The target is an SRPBCC domain-containing protein from Streptomyces microflavus.

Target sequence: MPTGLTRDAGWEIGASRTIHRSPQAVWEFITGPEGAALWLSAEGPLPKEKGAPYRTADGTRGEIRSYHPGDRVRLTHGTSTVQVTVTPGSSEGRAVLRFHQERLASAEEREERRTYWKGVLDRVEAELA

Starting minibinder sequence: MLTEEEIQELLDYYYKNKDKYNDGDYDTDDETSVVYAIVDDFLSQVDDFDWDDDDIQKIVRLIERLL

The two are predicted to dock like this:
């Protein structure tokens, strides 16, 4: 089975980065209007309840599948699923931010999404620096 | 990448926490998604390196074989 292909969830990819801010600060940015526009291209702040719809600037649609404040959110993004997770880092003032996307259609899309999420992490790190 | 000791710690973490990941956040019939989520959470607590997803996928496959 090729790397990144799952039995049950199509192709999947993840990327993570340690951010030198508290988990709460990272979470508030990621779910706020500036963050959501950055990583999701969302119009407005990320909705905070299961089943809530959202739209992106490019017309992609989705909905929140689960929401755990300060911890993680799963949402649909077109035909894919995205999860964002924030966990405490090894010391105070640090957090690990992870983006994971599954139900991608191909290995090519997986590589494009790897590049996208790494770019997102670079920008978030710069914004919160 | 992971040592034998770290693999055992991950297995212990999986068994301790797996029911948490079955509680509506993941498709409970999607075994790979659950294993990935648990490995992802375990590795997210290690901040020495940015984990490459290709390496994470190898760990997921290893854990799946050991379950």
């Amino acid at each position: 089975m090729p790397t990144g292909l799952t039995r049950d969830a199509g192709w999947e990819i993840g990327a993570s980065r340690t951010i030198h801010r508290s988990p709460q600060a990272v979470w508030e940015f990621i779910t706020g209007p500036e963050g959501a526009a950055l990583w999701l291209s969302a119009e407005g702040p990320l909705p905070k309840e299961k089943g809530a719809p959202y739209r992106t600037a490019d017309g992609t649609r989705g909905e929140i599948r689960s929401y755990h404040p300060g911890d993680r959110v799963r949402l649909t993004h077109g035909t894919s699923t995205v999860q964002v997770t924030v966990t405490p880092g090894s010391s105070e003032g640090r957090a690990v931010l992870r983006f994971h996307q599954e139900r991608l259609a191909s290995a090519e899309e997986r590589e494009e999404r790897r590049t996208y999420w790494k770019g997102v992490l670079d920008r978030v790190e710069a914004e919160l620096a | 990448m992971l040592t034998e000791e770290e693999i055992q710690e991950l297995l212990d973490y999986y068994y301790k926490n797996k029911d948490k990941y079955n509680d509506g956040d993941y498709d409970t019939d999607d075994e790979t998604s659950v294993v990935y989520a648990i490995v992802d959470d375990f590795l997210s607590q290690v901040d020495d390196f940015d984990w490459d997803d290709d390496d994470i996928q190898k760990i997921v496959r290893l854990i799946e074989r050991l379950l």

All structures here are computed, and the effect of each mutation is judged from how a prediction model scores the interface, not from measurement.

The first design makes D40→A in the binder's second helix, and predicted affinity increases. The aspartate forms a salt bridge with the target's R98, whereas alanine simply rests against that arginine. Elsewhere, binder Y21 gains contact with target R72. The salt bridge is evidently dispensable, perhaps because a small side chain lets the helix sit more comfortably on the target. This becomes the working design.

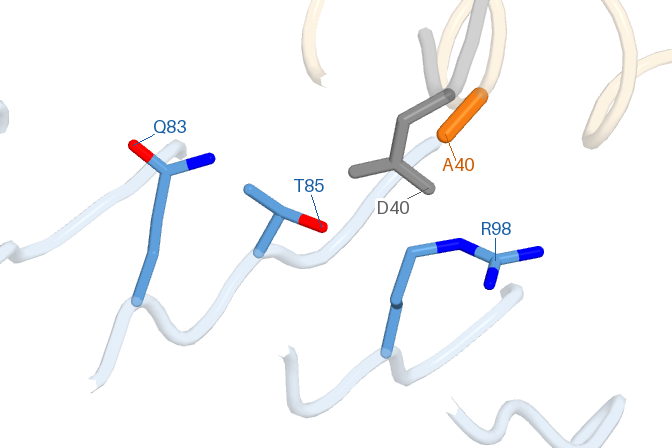
D40→A, with the old side chain in gray, the new one in orange, and target residues Q83, T85 and R98 in blue. Only one of the repeated predictions is pictured each time, with dashes for its possible hydrogen bonds; the description keeps to bonds found in a majority of the models.

Pairing K20→Y in the first helix with D41→E in the second gives a design that is predicted to bind worse. K20 has no steady partner, while tyrosine hydrogen-bonds to the target's D71 and makes a backbone hydrogen bond with R72. However, the longer E41 gives up the aspartate's salt bridge to target R72 and only grazes T87. That loss may outweigh the new bonds, so keeping a charge does not guarantee keeping its interaction.

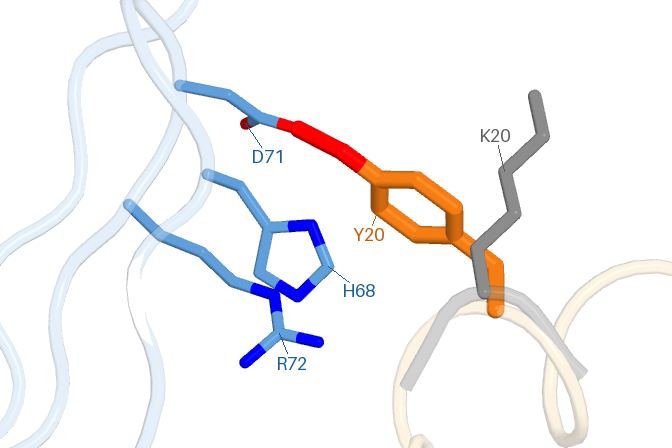
K20→Y beside target H68, D71 and R72.

With D47→N and D54→N, predicted affinity is lower. Loop position 47 has little contact to lose, but D54, in the third helix, bridges to both R110 and R114 of the target. Asparagine has a similar shape without the charge and hardly reaches either, making position 54 the likelier cause. Neither mutation is kept.

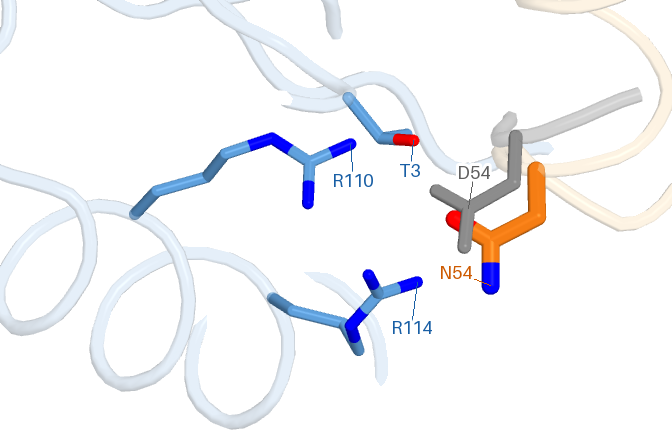
D54→N with target T3, R110 and R114.

Q57→F, in the third helix, is inferior by the score. Glutamine hydrogen-bonds to the target's E12, while phenylalanine lies against E12 and the N-terminal residues T3 and G4. In this setting, the broader contact apparently does not repay the lost bond, and the working design keeps Q57.

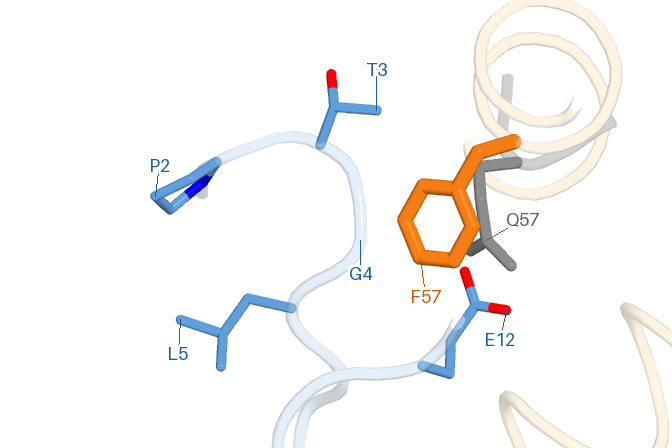
Q57→F with target P2, T3, G4, L5 and E12.

The loop mutation D25→H leaves predicted affinity about the same. Aspartate makes a salt bridge with the target's K50 and touches R65. Histidine instead hydrogen-bonds to target H68, while binder D27 picks up a salt bridge to R65. The exchange seems even, and it is not carried forward.

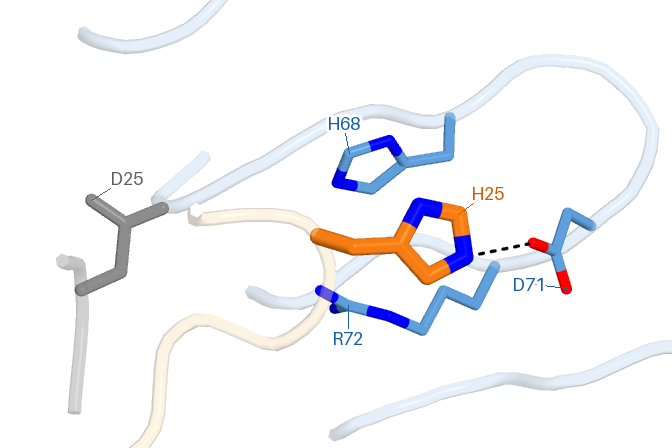
D25→H near target H68, D71 and R72, with the old binder laid onto the new pose.

Predicted affinity decreases with Y36→N in the second helix. Both side chains touch the target's H100, but asparagine offers much less surface than an aromatic ring. Binder Q57 also loses its hydrogen bond to target E12. A new salt bridge from binder D53 to target R98 does not appear to compensate, so tyrosine stays.

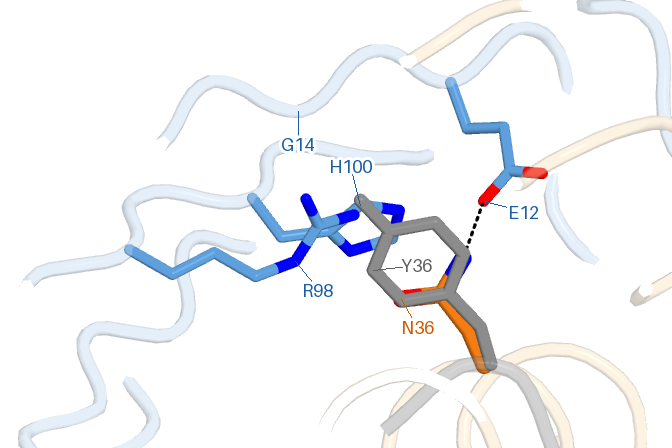
Y36→N among target E12, G14, R98 and H100.

A40→I is predicted to bind far worse. Isoleucine contacts the target's R98 just as alanine does, but one helical turn away, binder S44 loses touch with target V96. Since alanine also outscores aspartate, a reasonable inference is that this spot has little room and a branched side chain props the helix away.

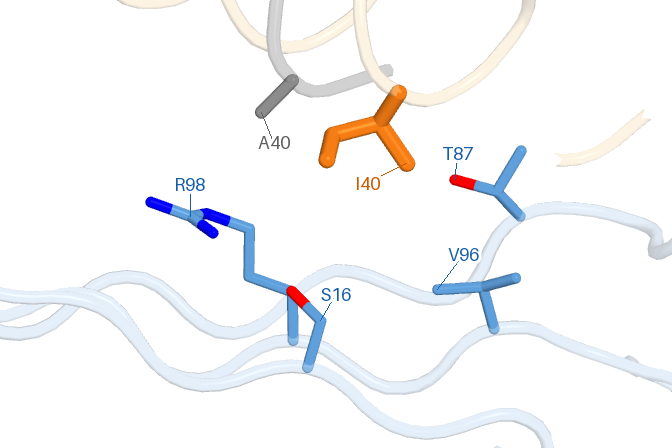
A40→I facing target S16, T87, V96 and R98.

The combination of K20→L and D41→A has lower predicted affinity than the working design. L20 gains a backbone hydrogen bond to the target's R72, but A41 cannot keep the salt bridge to that arginine and only brushes R98. Both designs that remove this bridge fare worse, which suggests it helps at this stage, although both also alter position 20.

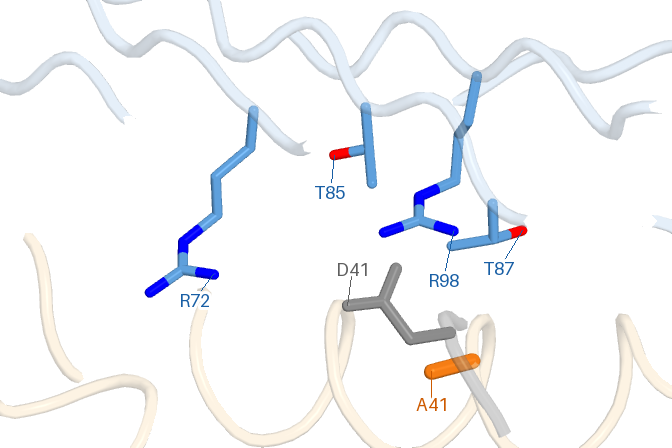
D41→A with target R72, T85, T87 and R98.

Y21→W, A37→S and Q57→F together make a design that is predicted to bind far better. In the first helix, the larger ring of W21 keeps tyrosine's contact with the target's R72 and extends to T85. In the second, S37 turns a marginal contact into a hydrogen bond with target Q83. F57 again sacrifices the hydrogen bond to target E12, but now lies along T3, G4, L5 and T6 as well as E12.

Because Q57→F is unfavorable alone, either the other two mutations outweigh it or they help it fit. No single one can take the credit, and all three enter the working design.

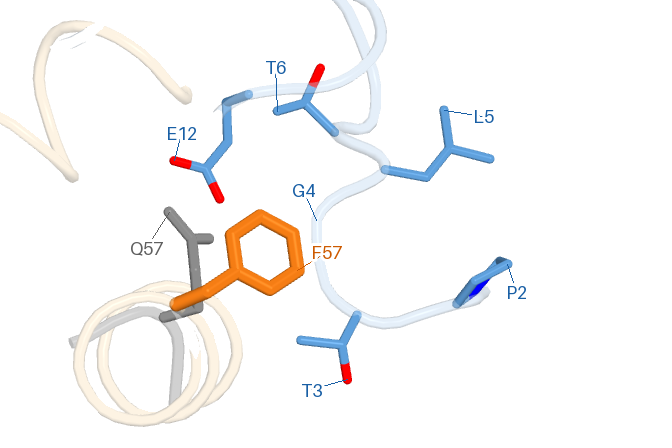
Q57→F with target P2 through T6 and E12.

D29→Q and D53→S raise predicted affinity. Loop residue 29 moves from slight contact with the target's D8 to resting against R74. At position 53, in the third helix, serine keeps the hydrogen bond to the backbone of target G14. It gives up a salt bridge with R110 but also removes a negative charge close to E12.

The binder shifts, bringing its D23 against target S66 and its D25 and T28 against R65. Relief of charge repulsion may contribute, though the two mutations cannot be separated. Both are carried forward.

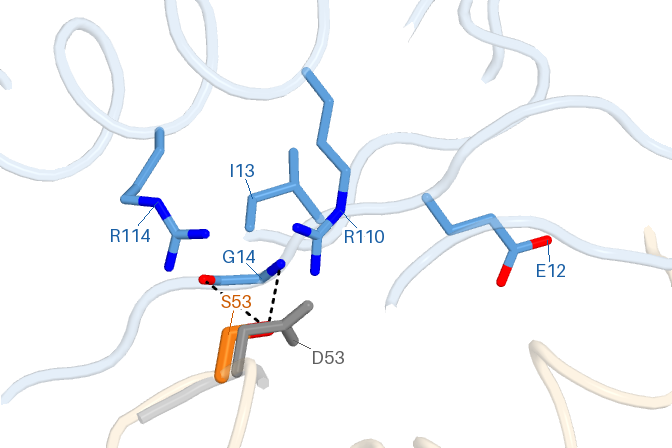
D53→S with target E12, I13, G14, R110 and R114.

With Y36→H and D54→L, predicted affinity drops sharply. Histidine stays against the target's H100 and adds hydrogen bonds to it and to E12. Leucine, however, loses the salt bridges to target R110 and R114 and finds no steady partner. The binder moves, and its D48 loses a hydrogen bond to target S90. Losing the charge at 54 is a plausible cause, though the smaller ring at 36 may share the blame.

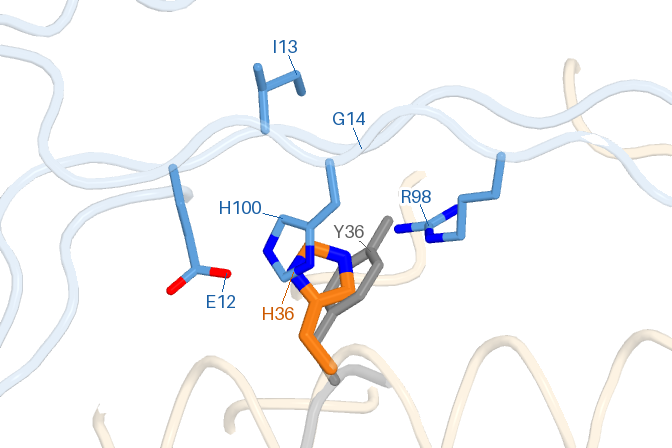
Y36→H with target E12, I13, G14, R98 and H100.

A design carrying K20→L, D52→R and F57→E is far inferior by the score. The model cannot place it reliably, so only the old contacts offer clues. By now K20 has a backbone hydrogen bond to the target's R72, D52 pairs with R114, and F57 touches T3, G4 and E12. Arginine at 52 and glutamate at 57 would each face a like charge, which could explain the result.

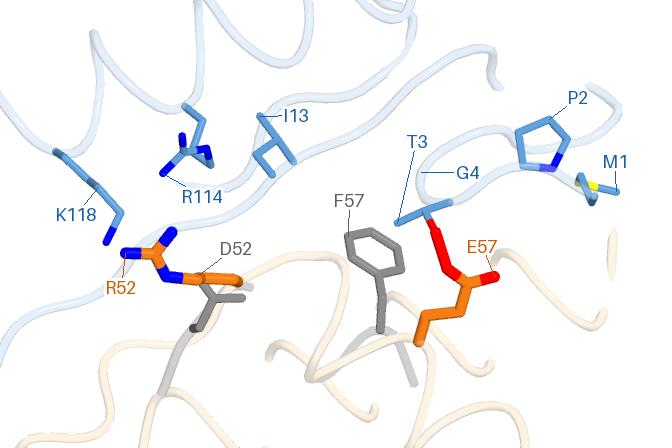
F57→E and D52→R with target M1 through G4, I13, R114 and K118.

The loop mutations D27→P and D30→H decrease predicted affinity. H30 removes an acid near the target's E12 and E102 and hydrogen-bonds to the backbone of D8. But P27 forfeits a salt bridge with target R65, and binder S33 loses its hydrogen bond to target R74. Proline also restricts the backbone, so the loop may be reshaped at a net cost.

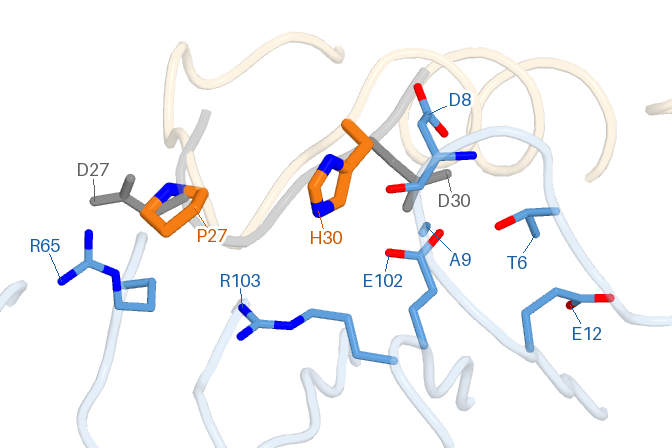
D30→H and D27→P with target T6, D8, A9, E12, R65, E102 and R103.

Combining D25→A, D30→P and S53→V also yields a design predicted to bind worse. A25 loses the salt bridge to the target's R65, and V53 still touches G14 but no longer hydrogen-bonds to its backbone. P30 fits against target D8, A9 and E102, while binder T28 loses its hold on R65, R74 and T81. Removing the acid at 30 is apparently not enough to offset these losses.

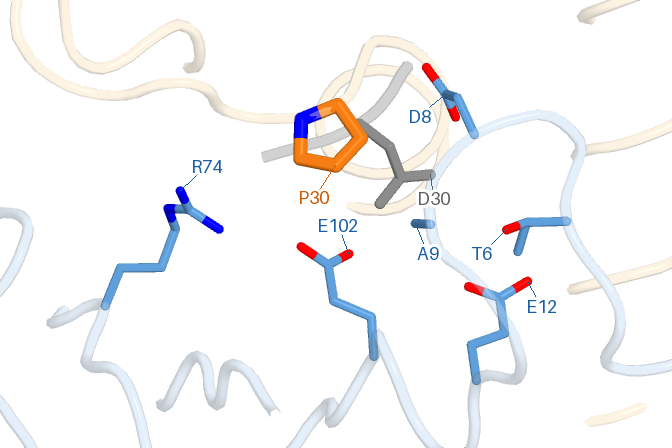
D30→P with target T6, D8, A9, E12, R74 and E102.

Predicted affinity is lower for D48→E, in the loop between the second and third helices. Glutamate preserves the hydrogen bond to the target's S90 and the salt bridge to R94, and adds bonds to T18 and the S90 backbone. These contacts do not explain the decline, a reminder that more bonds need not mean a better score.

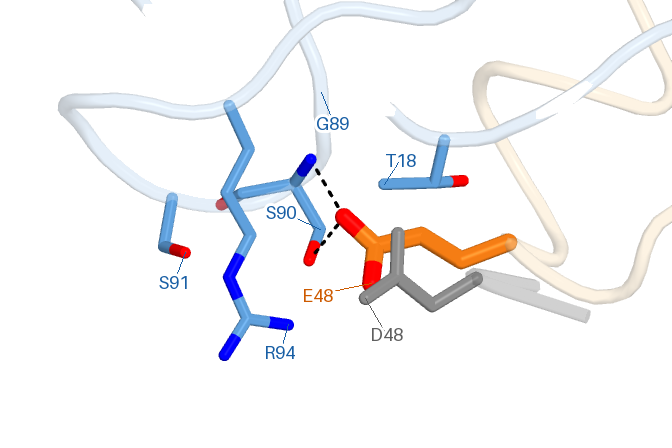
D48→E with target T18, G89, S90, S91 and R94.

D48→P with D54→N is predicted to bind far worse. Proline loses the hydrogen bond to the target's S90 and the salt bridge to R94. N54 manages a hydrogen bond to target R110, but that replaces two salt bridges. New bridges from binder D50 and D52 to target R17 and K118 do not rescue the design, which suggests that where the acids sit matters.

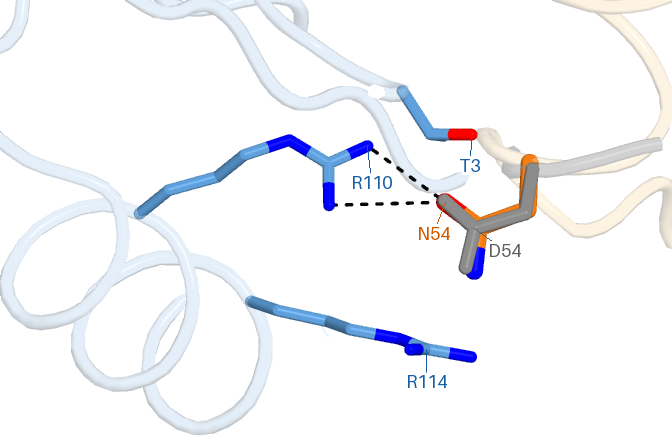
D54→N with target T3, R110 and R114.

For D41→E, D48→Y and S53→K, predicted affinity is much lower, and no dependable binding arrangement emerges. D41 by now only grazes the target's T87. Tyrosine removes the charge that pairs with target R94, and lysine puts a long, positive side chain where serine nestles against G14, near R110. Either could be disruptive, but there are no new contacts to confirm it.

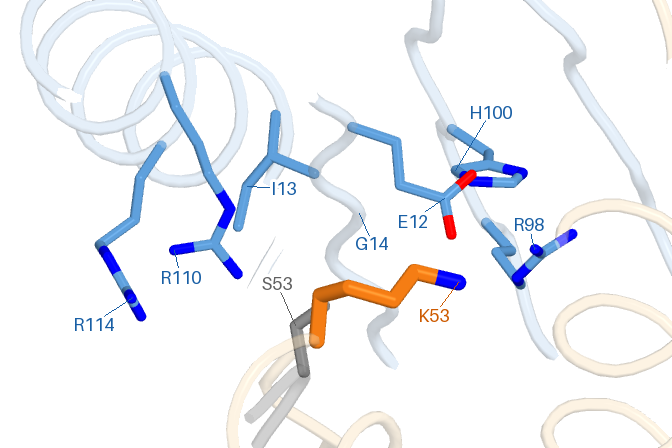
S53→K with target E12, I13, G14, R98, H100, R110 and R114.

The best design overall carries Y21→W, D29→Q, A37→S, D40→A, S53 in place of D53, and Q57→F. It is predicted to bind far better than the starting minibinder, with a confidently modelled interface.

Best sequence: MLTEEEIQELLDYYYKNKDKWNDGDYDTQDETSVVYSIVADFLSQVDDFDWDSDDIFKIVRLIERLL

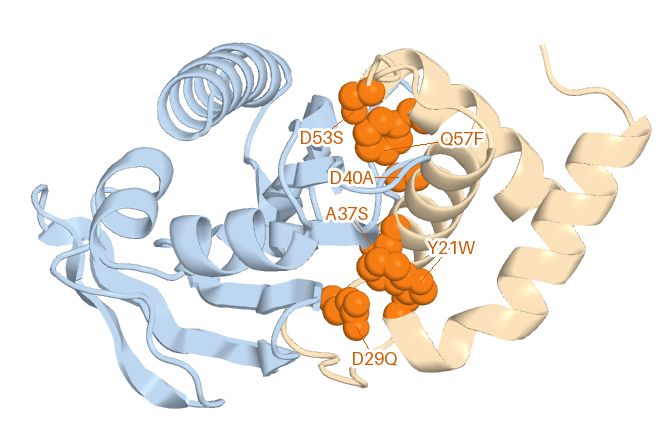
The whole final complex, with the target in pale blue, the binder in pale orange and the changed side chains as orange spheres.

Against this arginine-rich target, the predictions favor well-placed aspartates around the interface. Binder D54 pairs with target R110 and R114, D52 with R114, D48 with R94, and D23, D25 and D27 with R72 or R65. Every design that changes position 48 or 54 scores worse, whereas histidine is tolerated at 25.

Along the target's strands, the predictions favor a small residue at binder position 40 against R98, and tyrosine at 36 against H100. The best design also places small hydrogen-bonding serines at 37 and 53, facing target Q83 and G14, and glutamine at 29 against R74. Its aromatic W21 covers target R72 and T85, while F57 lies on the target's N-terminus. These five are supported only in combination, and F57 alone is unfavorable.

The predictions argue against bulk at 40, shrinking the side chain at 36, and neutralizing 54. More tentatively, they also disfavor prolines in the contacting loops and charges that face their own kind on the target.